The target is a gamma-glutamylcyclotransferase family protein from Comamonadaceae.

Target sequence: MPEATVRHVFVYGTLRKGERNDIHRLSPAPRFVGTGKVKGLLHLVSWYPGLVLGGEGEVFGEVYEITPELELRLDEIEEVHPEPTNEYFKREITVHVDGRAIECLVYEINPERVEGKAFIASGDWIARH

Starting nanobody, numbered sequentially along the chain: QVQLQESGGGLVQAGGSLRLSCAASGTDFSDNNMGWYRQAPGKEREFVAAILTDGLTSYADSVKGRFTISRDNAKNTVYLQMNSLKPEDTAVYYCAVDEPDEDRPRGPTYWGQGTQVTVSS

Computed backbone of the complex, before any changes:
């Protein structure tokens, strides 16, 4: 199957295009697939956002096709591997991009780490109004 | 070479106020998130406050409602107004800047030398 080795990631924060830690700076380079939204709440943790999945809110993000090597780098950057800090958890979710359902990796913030933290009401890290 | 210089620390009685300043150079200040951390003796450095390039602010729970972070891009300076100070606020306060780093997407990349804040009872 041509896509057996291909994974997708949904990024919603500092990894987004043009943001502090733009995913395009990583190697092997990702391939942009499109934009989408997920059910969840976006919090300002300290300098960066965290997504809590579920509920009635919507959070905007970008979907990228990634290699297994890039997935490992993302796991390291998000501190889910090799030494988990339990600040973020690796999840799989379905994201609709231009009407197509795509299974995506996502790094959800531990809800305990955002108790009492401000919401980003727009649900969009880039449009934080 | 990013350089961060804190000032405004000192000794203050409980219930008092201090205003810390941090002058930044060697970076595009208006393009960087800025923040404050603190470290009490024998403890790990802890987050205090951050102010993002768009003015959005974040605070640690222990200081929320008492401390206010602000920035003046024209002066390349970030401030921490500390009100209602408690002995538990005694620490070295560090200015911090967040520059992009592919191996560390979160947290600051550079630190100042720190300024001592001592709150007496």
């Amino acid at each position: 199957m041509p896509e057996a080795t291909v994974r997708h990631v949904f990024v919603y924060g500092t990894l987004r295009k043009g943001e502090r830690n733009d995913i395009h700076r990583l190697s092997p380079a990702p391939r942009f697939v499109g934009t989408g939204k997920v059910k969840g709440l976006l919090h300002l943790v300290s300098w960066y956002p965290g997504l809590v999945l579920g509920g009635e809110g919507e959070v905007f993000g970008e979907v990228y096709e990634i290699t297994p090597e890039l997935e490992l780098r993302l796991d390291e950057i998000e501190e889910v591997h090799p030494e988990p800090t339990n600040e973020y958890f690796k999840r799989e979710i379905t994201v609709h991009v231009d009407g197509r359902a795509i299974e995506c990796l996502v790094y959800e913030i531990n809800p305990e780490r955002v108790e009492g933290k401000a919401f980003i009401a727009s649900g969009d890290w880039i449009a934080r109004h | 070479q990013v350089q961060l210089q804190e000032s405004g620390g000192g000794l203050v009685q409980a219930g008092g106020s201090l205003r810390l300043s941090c002058a930044a150079s060697g970076t595009d200040f208006s393009d960087n998130n800025m923040g404050w951390y603190r470290q009490a003796p024998g403890k790990e450095r802890e987050f205090v406050a951050a102010i993002l390039t768009d003015g959005l602010t974040s605070y640690a729970d222990s200081v929320k409602g008492r401390f206010t972070i602000s920035r003046d891009n024209a002066k390349n300076t970030v401030y921490l107004q500390m009100n209602s100070l408690k002995p538990e606020d005694t620490a070295v306060y560090y200015c911090a800047v967040d520059e992009p780093d592919e191996d560390r997407p979160r947290g600051p990349t550079y630190w100042g030398q720190g300024t001592q804040v001592t709150v007496s009872s």

All structures and binding effects described here are predicted by computation, not measured in a laboratory.

## Variant 1: Asn32Val + Thr57His

In the binder, Asn32 of CDR1 hydrogen-bonds to target Arg20, and Thr57 of CDR2 grazes target Leu44. The predicted consequence of Asn32Val + Thr57His is roughly preserved binding, so the starting design remains the running best.

Val32 makes no steady contact, and His57 stays marginal. Binder Thr109 picks up a hydrogen bond to Arg20, perhaps compensating, while binder Asp103 loses its salt bridge to target Arg73.

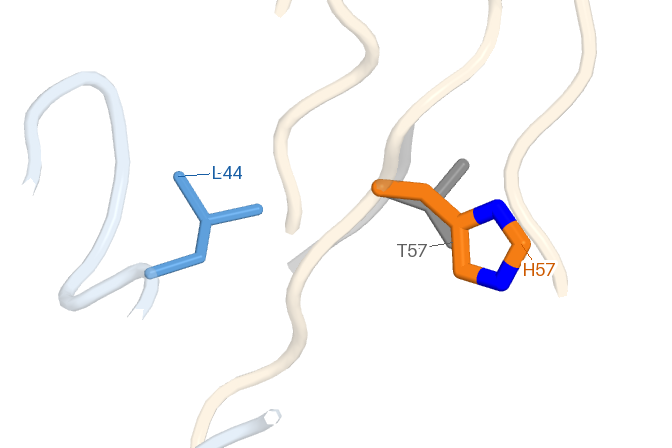
Thr57His beside target Leu44, with the old side chain gray, the new one orange and target residues blue. Here and below, any dashes link polar atoms that lie close in one sampled model; the text counts only contacts that most of the models share.

## Variant 2: Asp54Ile

Asp54 in CDR2 forms a salt bridge with target Arg128. Asp54Ile greatly weakens predicted affinity and is dropped.

No reliable pose emerges. Isoleucine cannot pair with arginine's positive charge, which suggests that the salt bridge helps anchor CDR2.

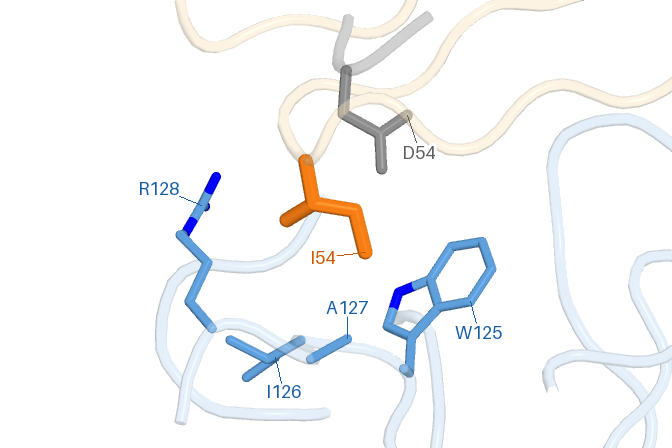
Asp54Ile with target Trp125, Ile126, Ala127 and Arg128.

## Variant 3: Asn32Glu + Leu56Tyr

Binder Asn32 hydrogen-bonds to target Arg20, and Leu56 of CDR2 rests against target Leu44. Compared with the running best, the binder carrying Asn32Glu + Leu56Tyr shows a loss of predicted affinity, and neither swap is kept.

The placement is uncertain. Tyrosine may be too bulky for the leucine's place, but the glutamate could equally be responsible.

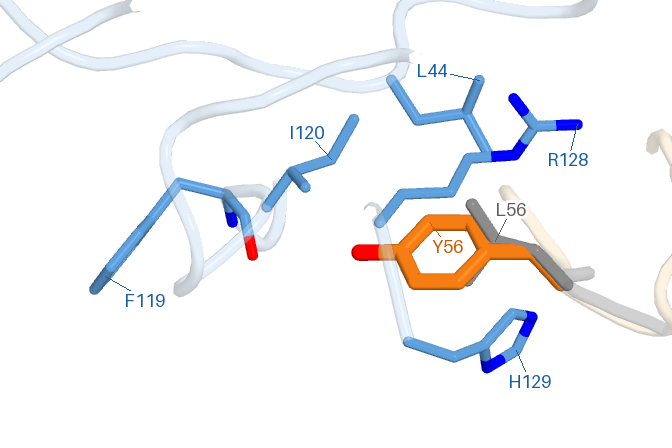
Leu56Tyr with target Leu44, Phe119, Ile120, Arg128 and His129.

## Variant 4: Asp103Trp

Asp103 in CDR3 pairs with Arg73 on a target helix. If Asp103Trp is tested, it is expected to come out about level with the running best, which stands.

The tryptophan lies against target Asn21, Leu26 and Ile77, while binder Asp98 stops packing against target Arg20. The new nonpolar contact may simply offset what is lost.

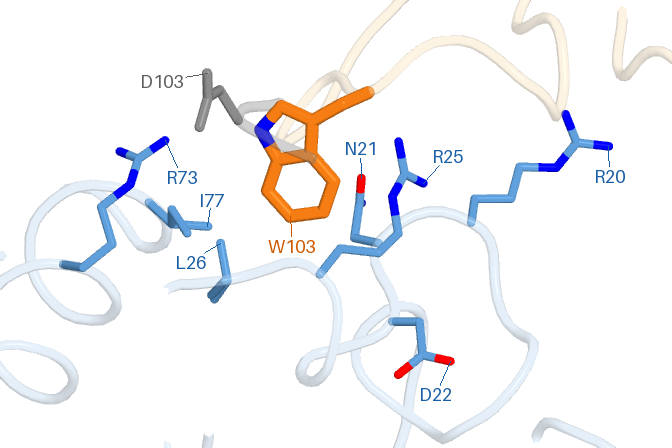
Asp103Trp, with the old binder laid onto the new pose, near target Asn21, Leu26, Arg73 and Ile77.

## Variant 5: Asp101Asn

Asp101 in CDR3 only brushes target Asn21. Modelled binding is essentially preserved with Asp101Asn, and the swap is not adopted.

Asn101 has no steady partner, so the charge here probably matters little. Elsewhere, binder Asp54 gains a hydrogen bond to target His129.

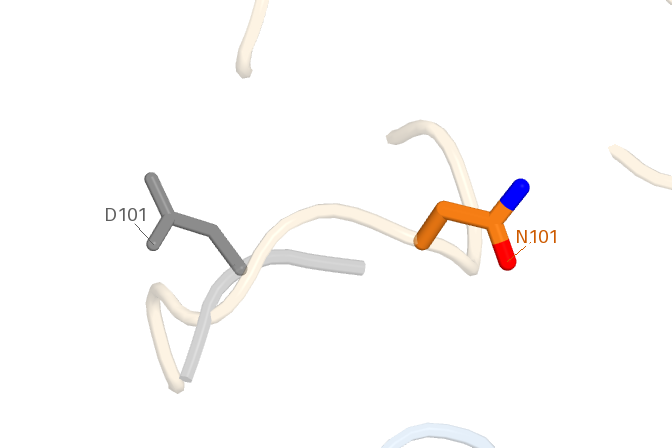
Asp101Asn, with the old binder laid onto the new pose and no target residue close enough to draw.

## Variant 6: Pro100Leu + Pro108Thr

These CDR3 prolines lie against target Arg20 and Trp47, respectively. Pro100Leu + Pro108Thr leaves predicted affinity much as it is, and the running best is unchanged.

Leu100 keeps the Arg20 contact. Thr108 and binder Tyr37 and Ala50 lose their packing with Trp47, and the Asp103 salt bridge disappears. New contacts from Ala50 to target Ser46 and binder Asp61 to target Gly116 may balance this.

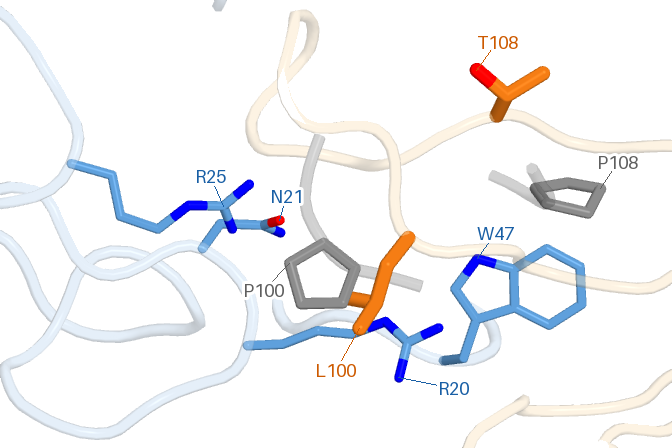
Pro100Leu + Pro108Thr with target Arg20, Asn21, Arg25 and Trp47.

## Variant 7: Pro105Phe

Pro105 in CDR3 contacts target Asn21 and Ile77, and its backbone hydrogen-bonds to Asn21. Against the running best, the binder carrying Pro105Phe shows a gain in predicted affinity and takes its place.

Phe105 keeps those contacts, reaches target Leu26 and Arg73, and adds a backbone hydrogen bond to target Arg20. Binder Asp54 bonds to target His129, while the Asp103 salt bridge goes. The ring probably covers this partly hydrophobic patch better than proline does.

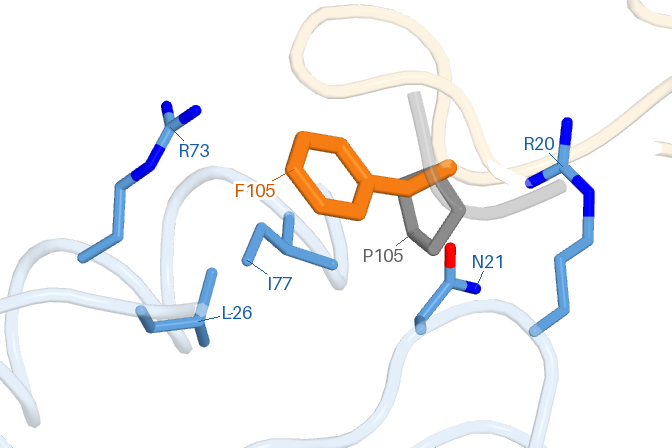
Pro105Phe with target Arg20, Asn21, Leu26, Arg73 and Ile77.

## Variant 8: Gly35Lys + Asp54Ser + Tyr59Pro + Pro100Ala

Binder Gly35 and Tyr59 graze target Trp47 and Lys117, respectively. Asp54 holds target Arg128 and His129, and Pro100 contacts target Arg20. This variant is expected to fall far behind the running best and is discarded.

It has no dependable pose. Losing the Asp54 charge fits variant 2, but lysine crowding Trp47 or proline distorting the backbone could also contribute.

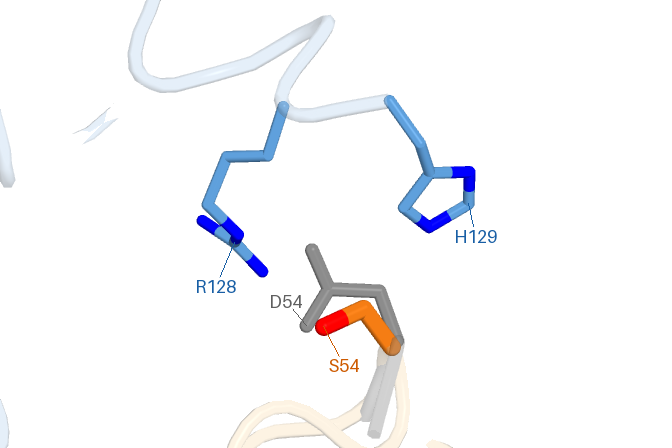
Asp54Ser, laid onto the earlier design's pose, with target Arg128 and His129.

## Variant 9: Asp31Arg + Asp98Asn

Asp31 in CDR1 has no steady contact in the running best. Asp98 in CDR3 lies against target Trp47 and Arg20, forming a salt bridge with the latter. The predicted consequence of Asp31Arg + Asp98Asn is strengthened binding, and both swaps carry forward.

Each new residue hydrogen-bonds to Arg20 through its backbone, and Asn98 retains Trp47. Binder Ala50, Leu56 and Asp61 gain contact with target Ser46, Arg128 and Gly116, respectively, while binder Tyr37, Phe47 and Ala96 stop packing against Trp47. Arg20 apparently does not need a charged partner, though neither swap can be credited alone.

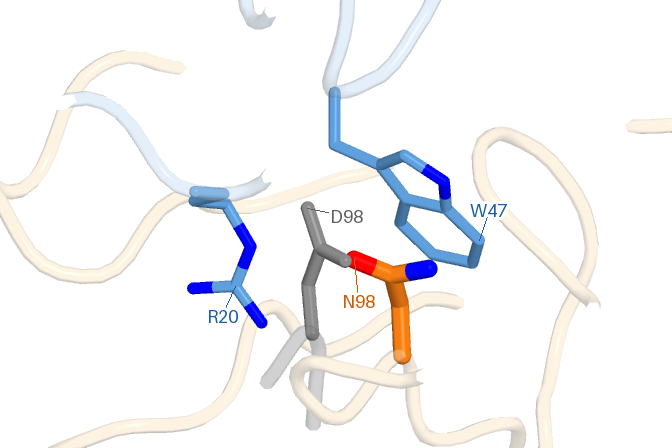
Asp98Asn with target Arg20 and Trp47.

## Variant 10: Thr57Val + Asp101Glu + Pro108Val + Thr109Asp

Binder Thr57 skims target Leu44, and Asp101 skims target Asn21 and Arg25. Pro108 sits against target Trp47, while Thr109 has no steady partner. Together these swaps improve computed affinity and give the new running best.

Val108 keeps the Trp47 contact, Val57 stays marginal, and neither new acid has a steady contact. Binder Phe105 settles against target Leu26, and binder Arg106 bonds to the backbone of target Glu78. The benefit may therefore be indirect, through better seating of CDR3.

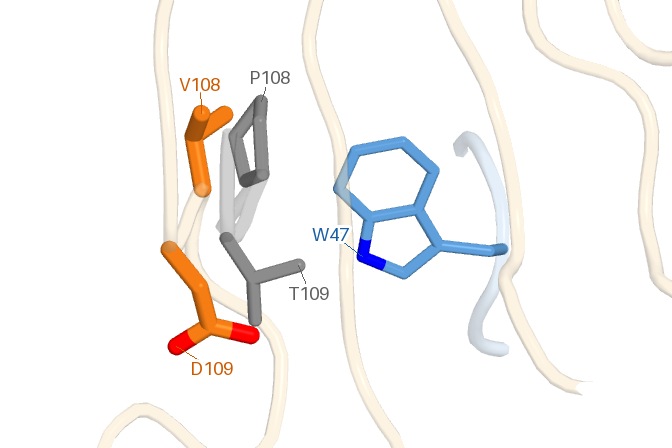
Pro108Val + Thr109Asp with target Trp47.

## Variant 11: Ala96Ser

Ala96, at the base of CDR3, now only grazes target Trp47. Compared with the running best, the binder carrying Ala96Ser shows a large loss of predicted affinity, so alanine stays.

No convincing pose is found, and so faint a contact does not explain the drop. A hydroxyl might be poorly accommodated beside the indole ring or might disturb the loop's base.

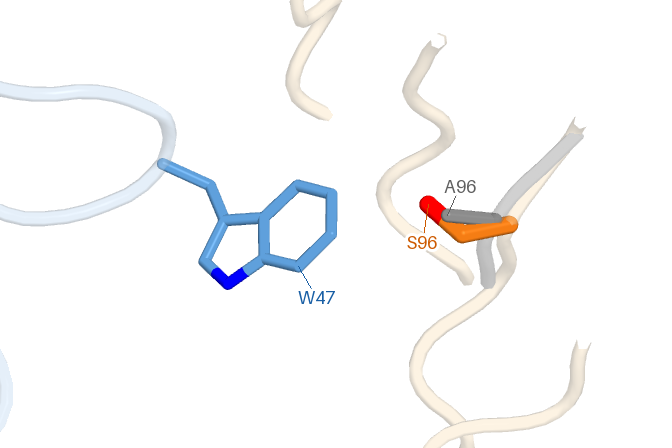
Ala96Ser, laid onto the earlier design's pose, with target Trp47.

## Variant 12: Asn32Trp + Asn33Ser + Leu56Asn + Asn98Arg

Binder Asn32 brushes target Arg20, Asn33 contacts target Trp47, and Asn98 engages both. Leu56 lies against target Leu44, Arg128 and His129. If tested, this variant is expected to finish far behind the running best, and it is set aside.

Its pose is unresolved. Arg98 might repel Arg20, and the smaller Ser33 and polar Asn56 might give up packing, but these effects cannot be separated.

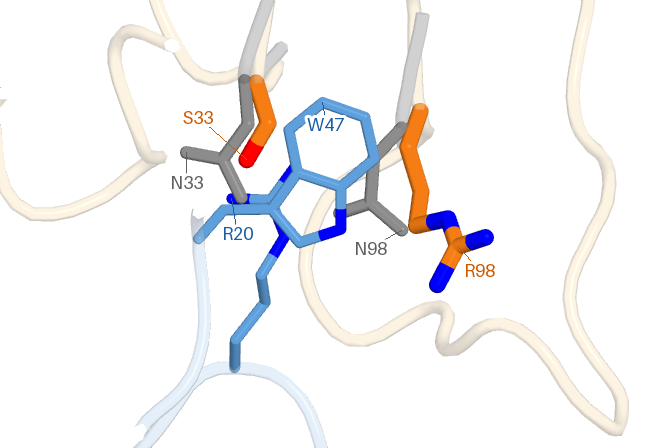
Asn98Arg + Asn33Ser, laid onto the earlier design's pose, with target Arg20 and Trp47.

## Variant 13: Gly107Ala

Gly107 in CDR3 makes only slight contact with target Trp47. Gly107Ala roughly preserves predicted binding and is not carried forward.

Ala107 remains peripheral. Binder Phe105 gains contact with target Leu15 but loses its hydrogen bond to target Asn21, and binder Arg106 loses its bond to the target Glu78 backbone. The methyl group seems to be accommodated without net benefit.

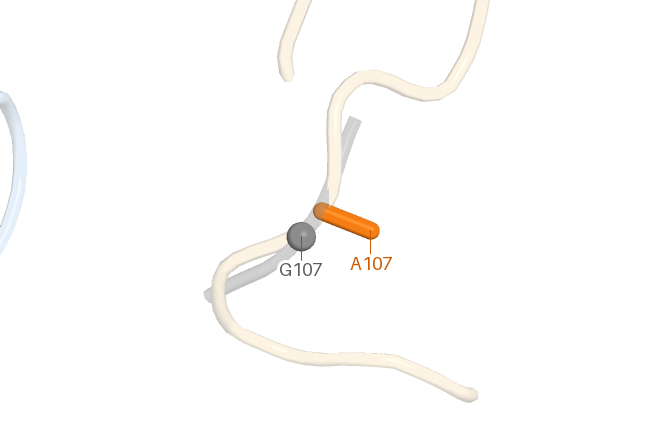
Gly107Ala, with no target residue close enough to draw.

## Variant 14: Glu102Ser

Glu102 in CDR3 has no steady target contact. Glu102Ser improves predicted affinity and becomes the running best.

Ser102 merely brushes target Asn21, but neighboring Glu101 now forms a backbone-to-backbone hydrogen bond with target Arg20 and lies against target Arg25. Binder Asp61 loses target Gly116, and binder Phe105 loses its bond to Asn21. A small, neutral residue may let this acidic loop settle more favorably.

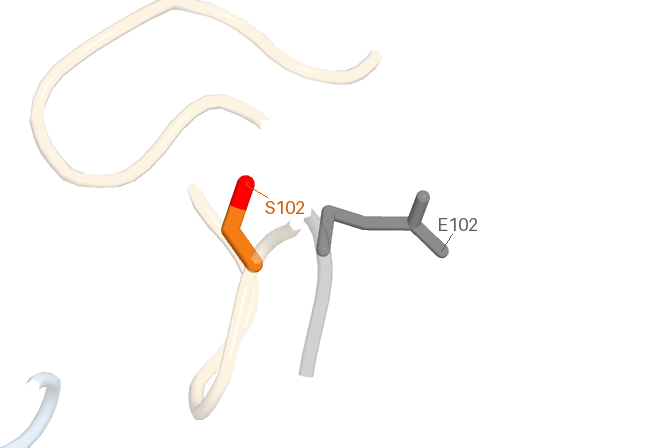
Glu102Ser, with no target residue close enough to draw.

## Variant 15: Asn33Ile + Thr53Val + Ser58Asp + Asn98Trp

Binder Asn33 contacts target Trp47, Thr53 grazes target Arg20, and Asn98 engages both. Ser58 lies against target Leu44 and Ser46 and hydrogen-bonds to the target Val45 backbone. Relative to the running best, this variant shows a large loss of predicted affinity and is not kept.

The pose shifts. Asp58 trades Ser46 and Val45 for target Arg128 and His129. Ile33 and Trp98 both contact Arg20 and Trp47, though Trp98 bonds to Arg20 only through its backbone, and Val53 stays marginal. Binder Arg31, Ala50 and Leu52 lose their contacts with Arg20, Ser46 and Trp47, respectively. New contacts, including a salt bridge, apparently cannot repay the disrupted fit.

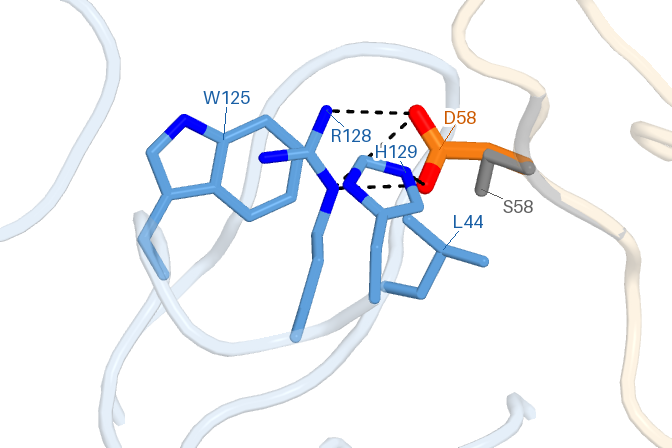
Ser58Asp, with the old binder laid onto the new pose, near target Leu44, Trp125, Arg128 and His129.

## What the target wants

Variant 14 is the overall best, with a confidently modelled interface and far better predicted binding than the start. It carries Asp31Arg + Thr57Val + Asp98Asn + Asp101Glu + Glu102Ser + Pro105Phe + Pro108Val + Thr109Asp.

Final sequence: QVQLQESGGGLVQAGGSLRLSCAASGTDFSRNNMGWYRQAPGKEREFVAAILTDGLVSYADSVKGRFTISRDNAKNTVYLQMNSLKPEDTAVYYCAVNEPESDRFRGVDYWGQGTQVTVSS

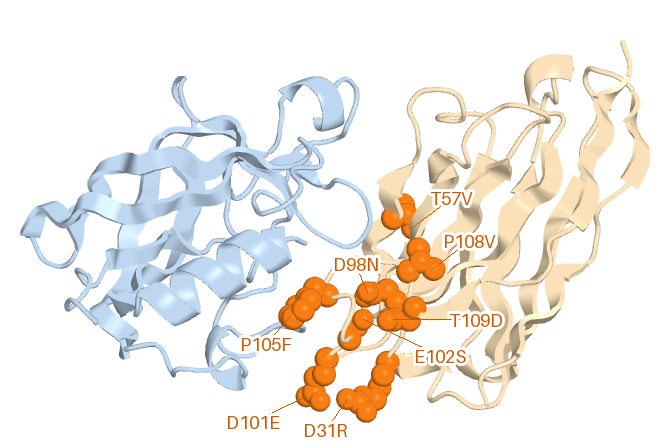
The final complex, with the target pale blue, the binder pale orange and side chains that differ from the start as orange spheres.

The predictions favor surrounding target Trp47 with modestly sized side chains, here binder Asn33, Leu52, Asn98 and Val108. Target Arg20 is served by backbone hydrogen bonds from binder positions 31, 98, 99 and 101, together with the neutral Asn98 side chain.

In CDR3, they favor an aromatic ring at 105 against target Leu26 and Ile77, and a small, neutral residue at 102. Binder Arg106 forms salt bridges with target Glu78, Glu79 and Glu87, suggesting a need for positive charge, although it is never varied. In CDR2, they favor an acid at 54 for target Arg128 and His129, with Leu56 and a small hydrogen-bonding Ser58 retained.

The clearest swaps to avoid are Asp54Ile and Ala96Ser. Bulky residues at 98 and replacements at 33, 56 or 58 also accompany predicted losses, but only in combination with other swaps.